# Redesigning an antibody Fv against a cold-shock domain

An arginine on the first strand of the target sits in the middle of this binding site, touching both chains of the starting antibody. The target is a cold-shock DNA-binding domain protein from the Bacteroidota/Chlorobiota group, and the sequence may cover only one domain of it.

Target: MAARRGVVKWFDAKKGYGFIIHPEGGADIFVHYSQIISERRFKTLRTGQIVEFELHEGPKGLHARNVVPLDEVQRKAASGERTPRQQQSHSLSRS

Starting Fv: VH: EVQLQQSGPELVKPGASVKMSCKASGYTFTSNVMHWVKQKPGQGLEWIGYIVISYGYAKYNEKFKGKATLTSDKSSSTAYMELSSLTSEDSAVYYCARGVTMAYWGQGTLVTVSA VL: DIVMTQSPATLSVTPGDRVSLSCRASQSVGNMLHWYRQKSHESPRLLIKYASERESGIPSRFSGSGSGSDFTLSINSVEPEDVGVYYCQNALVIPLTFGSGTKLEIK

Here is the predicted structure of the unmutated complex.
């Protein structure tokens, strides 16, 4: 399937799975941490994060493969605990 | 404010390769993706692909696989595009555009392929 | 690939006119549709994101509507500086694709 973009509905970092809101109004799309393309050892997603993924249908419903997070995490540590409202920026002298 | 500074114009011969750069400054936390877009003179916009600068993952429009190669240097916030086996069809302005929504655009790099 | 069809190809108007630019996608893109304007000799500029969200700094005379496969960019009172080519963009499905553009001119 052609890759497409969607918005993370939620992701449970402890359990290692979550869902993407179907961009075309269908059923929620399951995402497992093993499908997240990232250099980080602890792979996670944030609520509201924009991802690109391949949509697949399996016996348990819709699921995502090759999930690419497209927006940047504010701090160097990848943390699933961050809320949409970030602590103030630590990118101090960047302009 | 994010600024994207692209490398200067290139005049190249058919069959050669060219590598251009796009350096980001005024960096934001909201996006790490750099898109590349082609525009032939007097024509519309054609998406080439993107690279995620922080870890070098690139995705290509199938039309440009084998033509374009995207790379990045995270430490300098610079993205690169190399075009190979140039023909007159590659003569165009090439833009870099940053962000999921392509909110920030470079000034363009003019490539002219002259026999 | 999703084909983005824009109409009209050229729109000639008088300042103050209300105009609508059409964009049709060959498959649904939900609300993943962006609008750009490119003035002569300039880079494209994002105007509207996600079908209807005005980008910061864009005048309120610009608005976007639609979802699925039919989208409209509206300018409720055209200004001379609005001359340029307007592109819609599929932002849902790879490859990302742009429409052929609508050229807005002043009579």
């Amino acid at each position: 399937m052609a890759a497409r973009r969607g918005v993370v509905k939620w992701f449970d970092a402890k359990k290692g799975y979550g869902f993407i809101i179907h961009p075309e109004g269908g059923a929620d799309i399951f995402v497992h941490y093993s499908q997240i393309i990232s250099e980080r050892r602890f792979k996670t997603l944030r609520t509201g994060q924009i991802v690109e993924f391949e949509l697949h249908e399996g016996p348990k419903g819709l699921h995502a493969r090759n999930v690419v997070p497209l927006d940047e995490v504010q701090r160097k540590a990848a943390s699933g605990e961050r809320t949409p409202r970030q602590q103030q920026s630590h990118s101090l002298s960047r302009s | 404010e994010v600024q994207l500074q692209q490398s200067g114009p290139e005049l190249v011969k058919p069959g050669a390769s060219v590598k251009m750069s796009c350096k980001a400054s005024g960096y934001t936390f909201t996006s790490n993706v750099m898109h590349w877009v082609k525009q032939k003179p007097g024509q519309g916009l054609e998406w080439i692909g993107y690279i995620v600068i922080s870890y070098g993952y690139a995705k290509y429009n199938e039309k440009f696989k084998g033509k374009a190669t995207l790379t990045s240097d995270k430490s300098s916030s610079t993205a690169y595009m190399e075009l190979s086996s140039l023909t007159s069809e590659d003569s165009a302005v090439y833009y870099c555009a940053r962000g999921v929504t392509m909110a920030y655009w470079g000034q363009g790099t003019l490539v002219t392929v002259s026999a | 690939d999703i084909v983005m069809t824009q109409s009209p190809a050229t729109l000639s108007v008088t300042p103050g006119d209300r105009v609508s630019l059409s964009c049709r996608a060959s498959q649904s893109v939900g609300n993943m549709l962006h609008w750009y304007r490119q003035k002569s000799h300039e880079s494209p500029r994002l105007l509207i994101k996600y079908a209807s969200e005005r980008e910061s700094g864009i005048p309120s005379r610009f608005s976007g509507s639609g979802s699925g496969s039919d989208f409209t960019l509206s300018i409720n009172s055209v200004e001379p500086e609005d001359v340029g080519v307007y592109y819609c963009q599929n932002a849902l499905v790879i490859p990302l694709t742009f429409g052929s553009g609508t050229k807005l001119e002043i009579k």

All structures and outcomes here are computed, with a model judging each interface in place of an experiment. Numbering runs sequentially along each chain. Antibody residues carry the label VH or VL, and unlabelled residues belong to the target.

At the outset, VL lies along Ala3 to Arg5, while VH meets Ile37, Ile50, Glu52 and the loop around Leu70. Each variant is built on, and compared with, the best design so far, called the current lead.

## 1. VL Met32→Trp

VL Met32, in CDR-L1, rests against Arg5. With tryptophan here, predicted affinity increases greatly, and the variant becomes the current lead.

The indole keeps Arg5 and also covers Gly6, Val7, Pro23 and Ile50. A broad, rigid ring probably buries this largely nonpolar patch better than a slender methionine can. The binding pose adjusts, and VH Val100 loses a backbone hydrogen bond to Arg5.

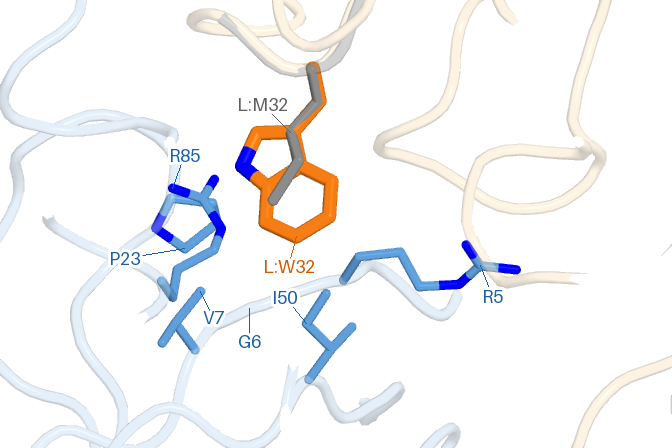
VL Met32→Trp near Arg5, Gly6, Val7, Pro23 and Ile50, with the old binder overlaid on the new pose, the old side chain gray, the new one orange and target residues blue. Here and below, any dashes link polar atoms that lie close in one sampled model; the text counts only contacts that most of the models share.

## 2. VL Ser28→Gly

VL Ser28, also in CDR-L1, only grazes Glu24. The modelled interaction is about as strong with glycine, so the lead stays. Glycine grazes Glu24 too, suggesting that the serine side chain contributes little at this stage.

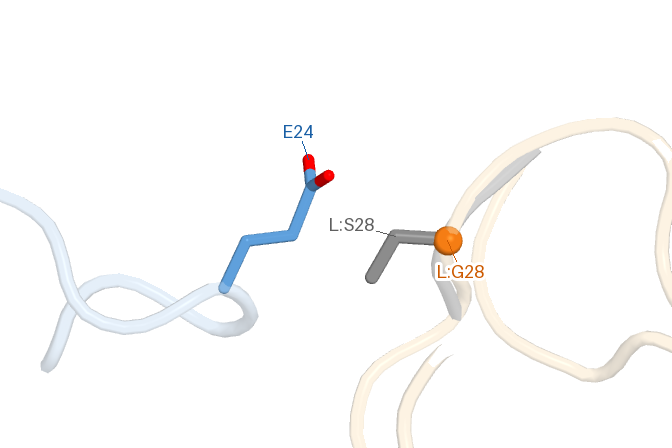
VL Ser28→Gly beside Glu24.

## 3. VL Ile94→Leu

In CDR-L3, VL Ile94 makes a backbone-to-backbone hydrogen bond with Ala3 and lies against Ala3 and Glu52. Leucine comes out level in the prediction and is not kept.

It preserves those contacts, although the Fv moves and VL Leu92 loses touch with Arg4. The two similarly sized side chains seem interchangeable here.

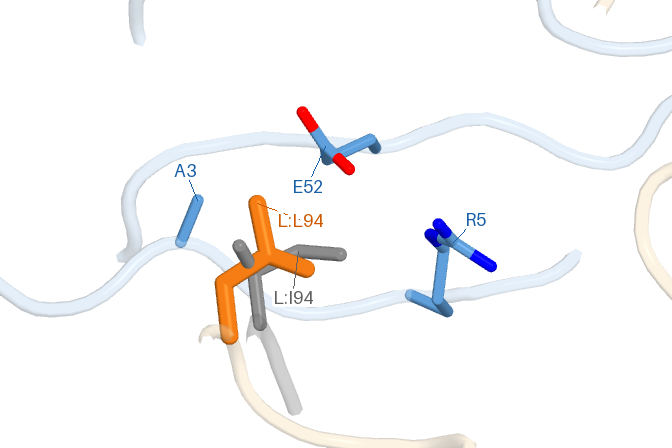
VL Ile94→Leu with Ala3, Arg5 and Glu52.

## 4. VH Tyr50→Phe

VH Tyr50, in CDR-H2, hydrogen-bonds to Glu52 and sits against both Glu52 and Leu70. The replacement is predicted to destabilize the complex and is dropped.

Phenylalanine retains the packing in a shifted pose but has no hydroxyl to offer Glu52. That missing bond is the likely cost, since a carboxylate covered by a ring benefits from a polar partner.

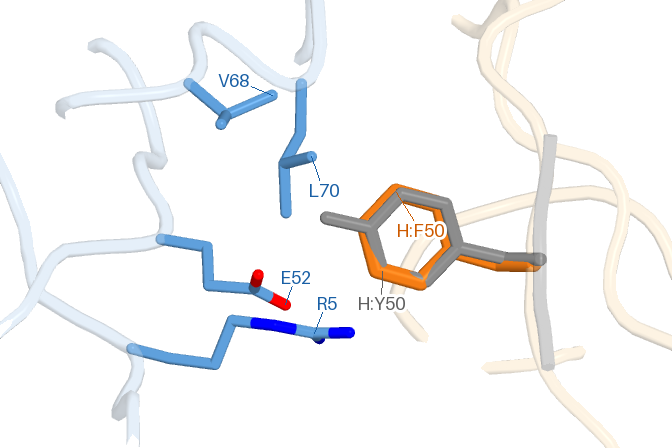
VH Tyr50→Phe among Arg5, Glu52, Val68 and Leu70.

## 5. VH Thr30→Asp

VH Thr30, in CDR-H1, has a faint contact with Arg75. Aspartate leaves predicted affinity essentially unchanged, and the lead stands. It forms no salt bridge with Arg75 and only brushes Asp71 and Glu72, perhaps too lightly for the like charges to matter.

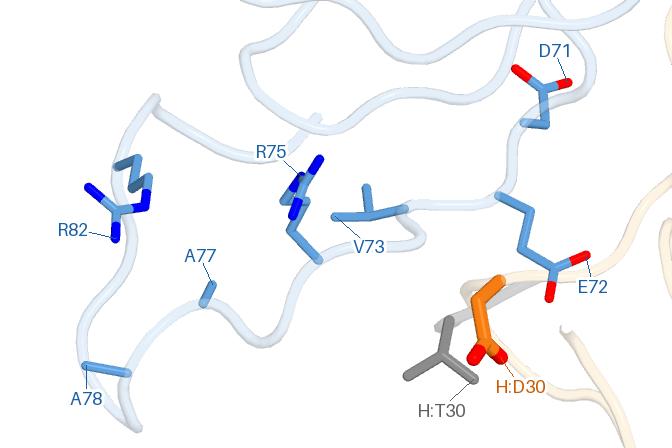
VH Thr30→Asp near Asp71, Glu72 and Arg75.

## 6. VH Asn32→Tyr

VH Asn32, further along CDR-H1, just reaches Leu70. Tyrosine comes out ahead in the prediction and is carried forward.

The ring lies against Glu72, and the Fv resettles. VH Ser54 gains a hydrogen bond to Asp71, and VH Val100 now touches Glu72 and bonds to it through its backbone, while VH Tyr55 loses a bond to the Ile37 backbone. The gain plausibly reflects this wider engagement of the acidic loop as well as the ring itself.

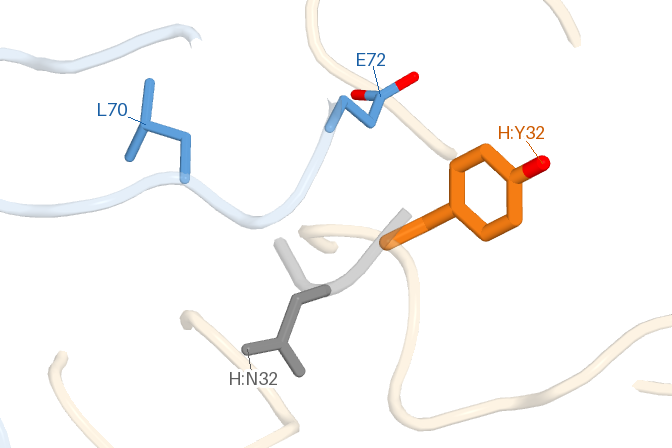
VH Asn32→Tyr with Leu70 and Glu72.

## 7. VH Val33→Thr and VL Glu53→Gln

VH Val33, in CDR-H1, contacts Leu70, and VL Glu53, in CDR-L2, forms a salt bridge with Lys76. Together the replacements are computed to be favorable, and both enter the current lead.

VH Thr33 keeps Leu70 and hydrogen-bonds to Asp71 through both backbone and side chain. VL Gln53 trades the salt bridge for a hydrogen bond to the Arg82 backbone. As the pose changes, VH Ser31 takes over Glu72, with packing and with backbone and side-chain hydrogen bonds. VH Tyr32 no longer rests on Glu72, and the bonds just gained by VH Ser54 and VH Val100 disappear.

Threonine adds a hydroxyl to a valine-like shape, which should suit a spot between a leucine and an aspartate. Neither replacement is tested alone, however, so the credit cannot be divided.

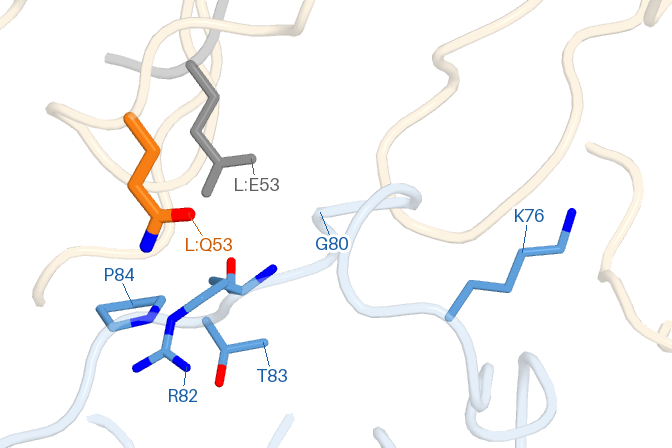
VL Glu53→Gln near Lys76, Gly80, Arg82, Thr83 and Pro84.

## 8. VL Asn31→Ser

VL Asn31, in CDR-L1, has no persistent contact with the target. Serine is computed to be neutral and is left out. It finds no partner either, which probably explains the indifference.

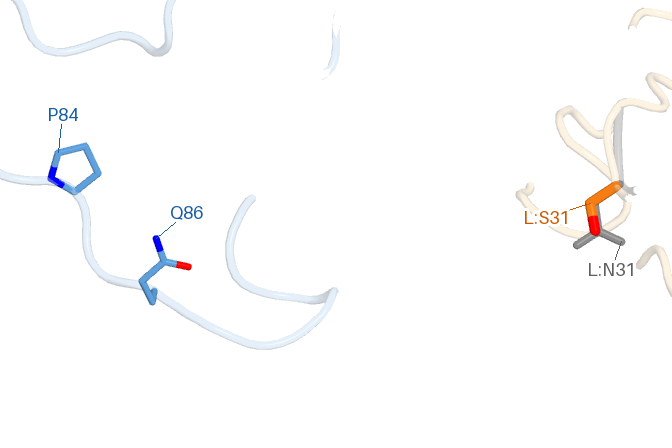
VL Asn31→Ser with Pro84 and Gln86.

## 9. VH Thr33→Glu and VH Gly99→Leu

VH Thr33 touches Leu70 and bonds to Asp71, while VH Gly99, in CDR-H3, skims Asp71. With both replaced, the modelled interaction gets weaker, and the lead is retained.

VH Glu33 still meets Leu70 and bonds to the Asp71 backbone, but brings its negative charge close to Glu72. VH Leu99 hardly reaches Glu72. In the altered pose VH Ser31 loses its hold on Glu72, although VH Tyr32 returns there and the backbones of VH Ile53 and VH Ser54 bond to Asp71. Charge repulsion, added bulk at VH 99, or both could be responsible.

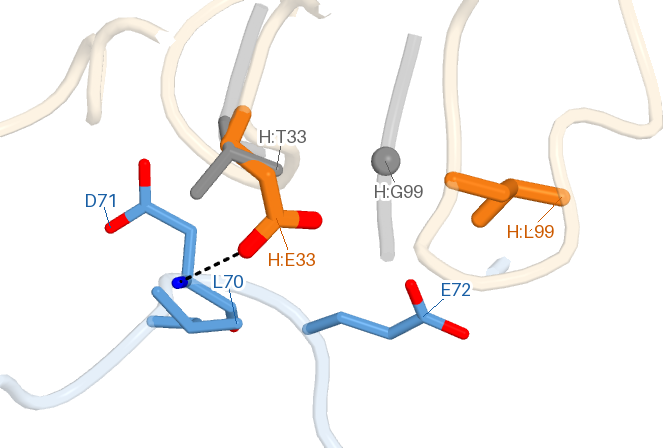
VH Thr33→Glu and VH Gly99→Leu beside Leu70, Asp71 and Glu72.

## 10. VH Tyr55→Leu

VH Tyr55, in CDR-H2, leans on Ser38 and hydrogen-bonds to the Pro69 backbone. Leucine makes no clear difference to predicted affinity and is not adopted. It touches Ser38 and Pro69 without the bond, so that bond appears dispensable.

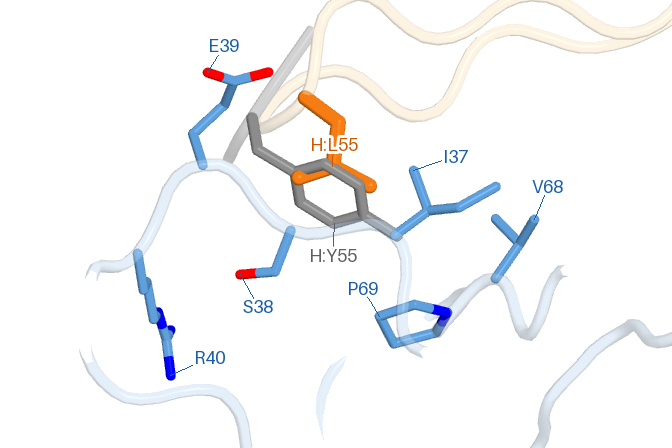
VH Tyr55→Leu near Ile37, Ser38, Glu39 and Pro69.

## 11. VL Asn31→Gln

VL Asn31, still without a steady partner, is lengthened by a methylene group. The variant ties with the current lead in the prediction and is set aside. Glutamine merely brushes Pro84, consistent with a position on the fringe of the interface.

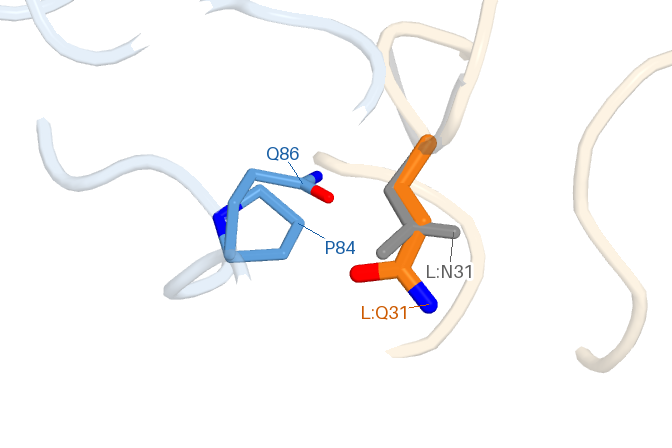
VL Asn31→Gln with Pro84 and Gln86.

## 12. VH Gly99→His

VH Gly99, in light contact with Asp71, is now replaced alone. Predicted affinity decreases sharply, and glycine stays.

Histidine makes no lasting target contact. VH Ser31 loses its side-chain bond to Glu72, and VH Tyr32 loses its packing and hydrogen bond with Gln74. New bonds from VH Thr33 to the Leu70 backbone and from VH Tyr55 to the Ile37 backbone do not compensate. The harm therefore looks indirect: a large side chain here may disturb neighboring CDR-H1, as leucine may also have done in variant 9.

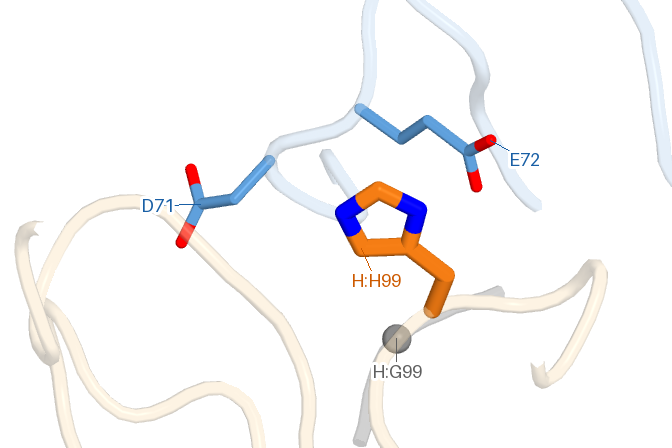
VH Gly99→His beside Asp71 and Glu72.

## 13. VH Tyr55→Trp

VH Tyr55, with its Ser38 contact and bond to the Pro69 backbone, is exchanged for a larger aromatic residue. The complex is predicted to be about equally stable, so tyrosine remains. Tryptophan spreads over Ile37, Ser38 and Glu39 and gives up the bond. Covering more of this loop apparently brings no net benefit.

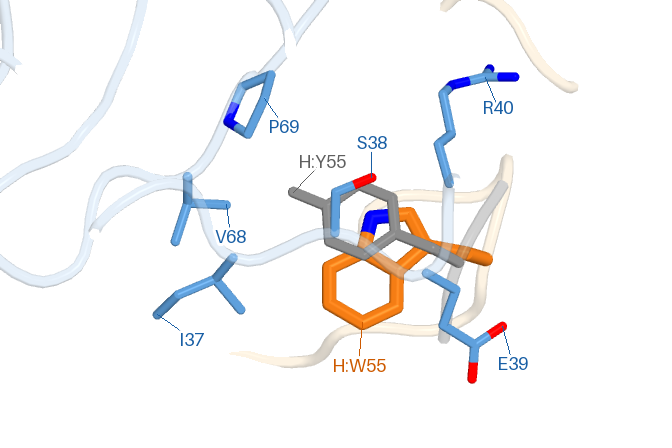
VH Tyr55→Trp near Ile37, Ser38, Glu39 and Pro69.

## 14. VH Tyr55→Thr

The same VH tyrosine, spanning Ser38 and Pro69, gives way to a small polar residue. The modelled interaction holds steady, and the lead is unchanged. Threonine rests only on Glu39. With such different side chains faring alike, this position probably contributes little.

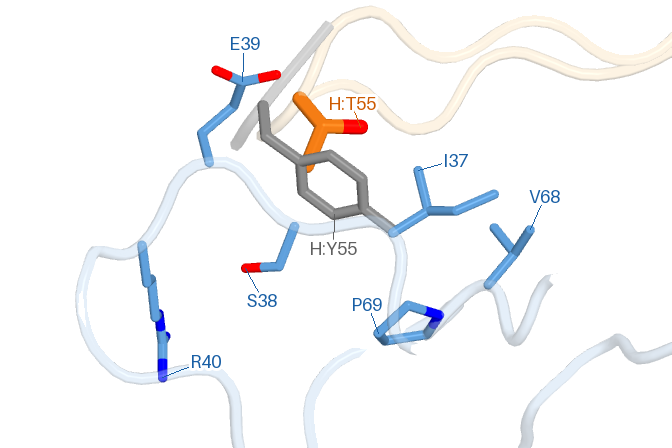
VH Tyr55→Thr near Ile37, Ser38, Glu39 and Pro69.

## 15. VL Ile94→Phe

VL Ile94 lies against Ala3 and Glu52, its backbone bonded to that of Ala3. Phenylalanine comes out behind in the prediction and is discarded.

The ring keeps those contacts and adds Arg4 and Arg5. VH His35 gains a bond to Arg5, and VH Tyr32 and VH Thr33 pick up Glu72, but VH Ser31 loses its whole grip on that glutamate. Since leucine is tolerated, the bulkier ring may be upsetting the fit elsewhere, though the local contacts alone do not explain the result.

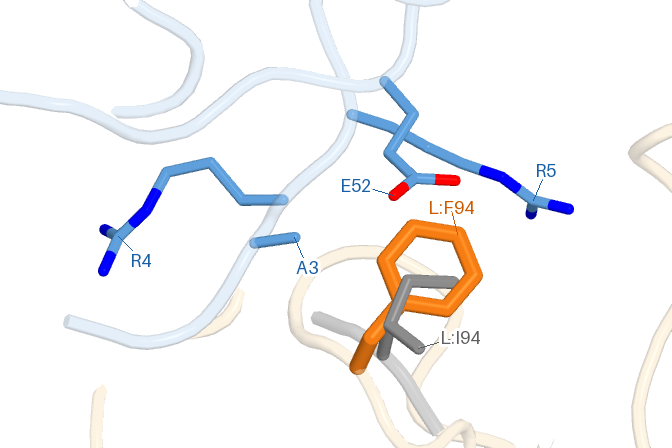
VL Ile94→Phe with Ala3, Arg4, Arg5 and Glu52.

## 16. VH Val100→Ile

VH Val100, in CDR-H3, nestles against Ile50, Leu70 and Asp71, with a backbone hydrogen bond to Asp71. Isoleucine is computed to be unfavorable, and valine is kept.

Ile50 and Leu70 remain in contact, but the Asp71 packing and bond move to Glu72. The Fv shifts, VH Tyr32 meets Glu72 and VH Ser54 bonds to Asp71, while VH Ser31 again lets go of Glu72. The extra carbon may be enough to displace the acidic loop.

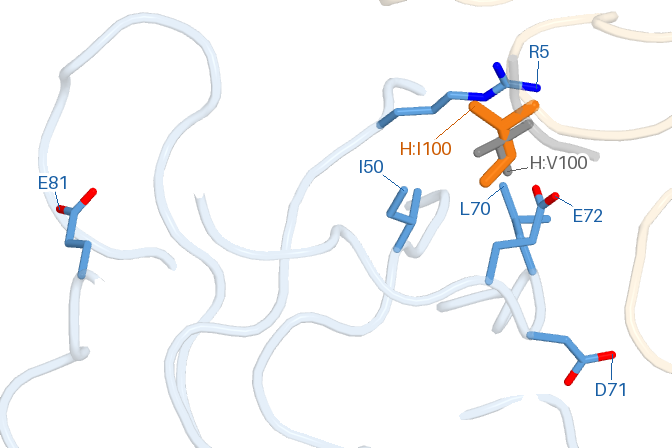
VH Val100→Ile among Ile50, Leu70, Asp71 and Glu72.

## The resulting design

The best design overall is variant 7, which carries VL Met32→Trp, VH Asn32→Tyr, VH Val33→Thr and VL Glu53→Gln. Its predicted affinity is far higher than that of the starting Fv, and its interface is modelled with confidence.

Final Fv: VH: EVQLQQSGPELVKPGASVKMSCKASGYTFTSYTMHWVKQKPGQGLEWIGYIVISYGYAKYNEKFKGKATLTSDKSSSTAYMELSSLTSEDSAVYYCARGVTMAYWGQGTLVTVSA VL: DIVMTQSPATLSVTPGDRVSLSCRASQSVGNWLHWYRQKSHESPRLLIKYASQRESGIPSRFSGSGSGSDFTLSINSVEPEDVGVYYCQNALVIPLTFGSGTKLEIK

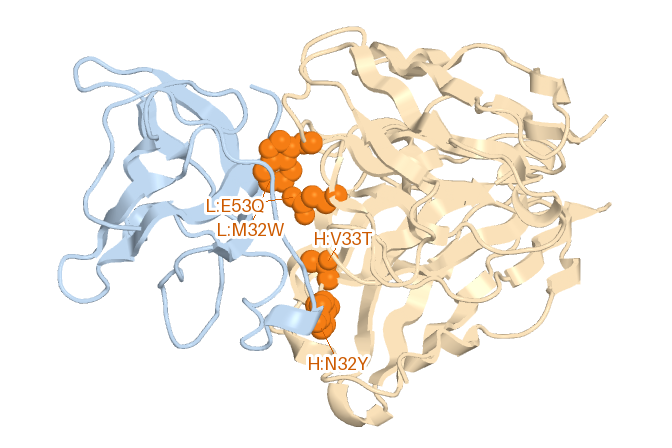
The whole final complex, with the target pale blue, the binder pale orange and the side chains that differ from the start as orange spheres.

## What this target wants from a binder

The predictions favor a broad aromatic side chain at VL 32, covering Arg5, Gly6, Val7, Pro23 and Ile50. Beside it, VL Leu92 and VL Ile94 make backbone bonds to Arg5 and Ala3, and VL 94 does best with a medium aliphatic residue. Glu52 prefers the hydroxyl of VH Tyr50 and also forms a salt bridge with VH Lys59.

Along the loop from Leu70 to Gln74, the favored arrangement uses uncharged hydrogen-bonding residues, VH Ser31, Tyr32 and Thr33, backed by compact VH Gly99 and Val100. The threonine is supported only in combination with VL Gln53. VH 55 accepts varied side chains, and the replacements tried at VL 28, VL 31 and VH 30 change little.

The predictions argue against extra bulk at VH 99, VH 100 or VL 94, against removing the VH 50 hydroxyl and, less certainly, against a negative charge at VH 33. New contacts deserve caution when they come at the expense of the bonds between VH Ser31 and Glu72.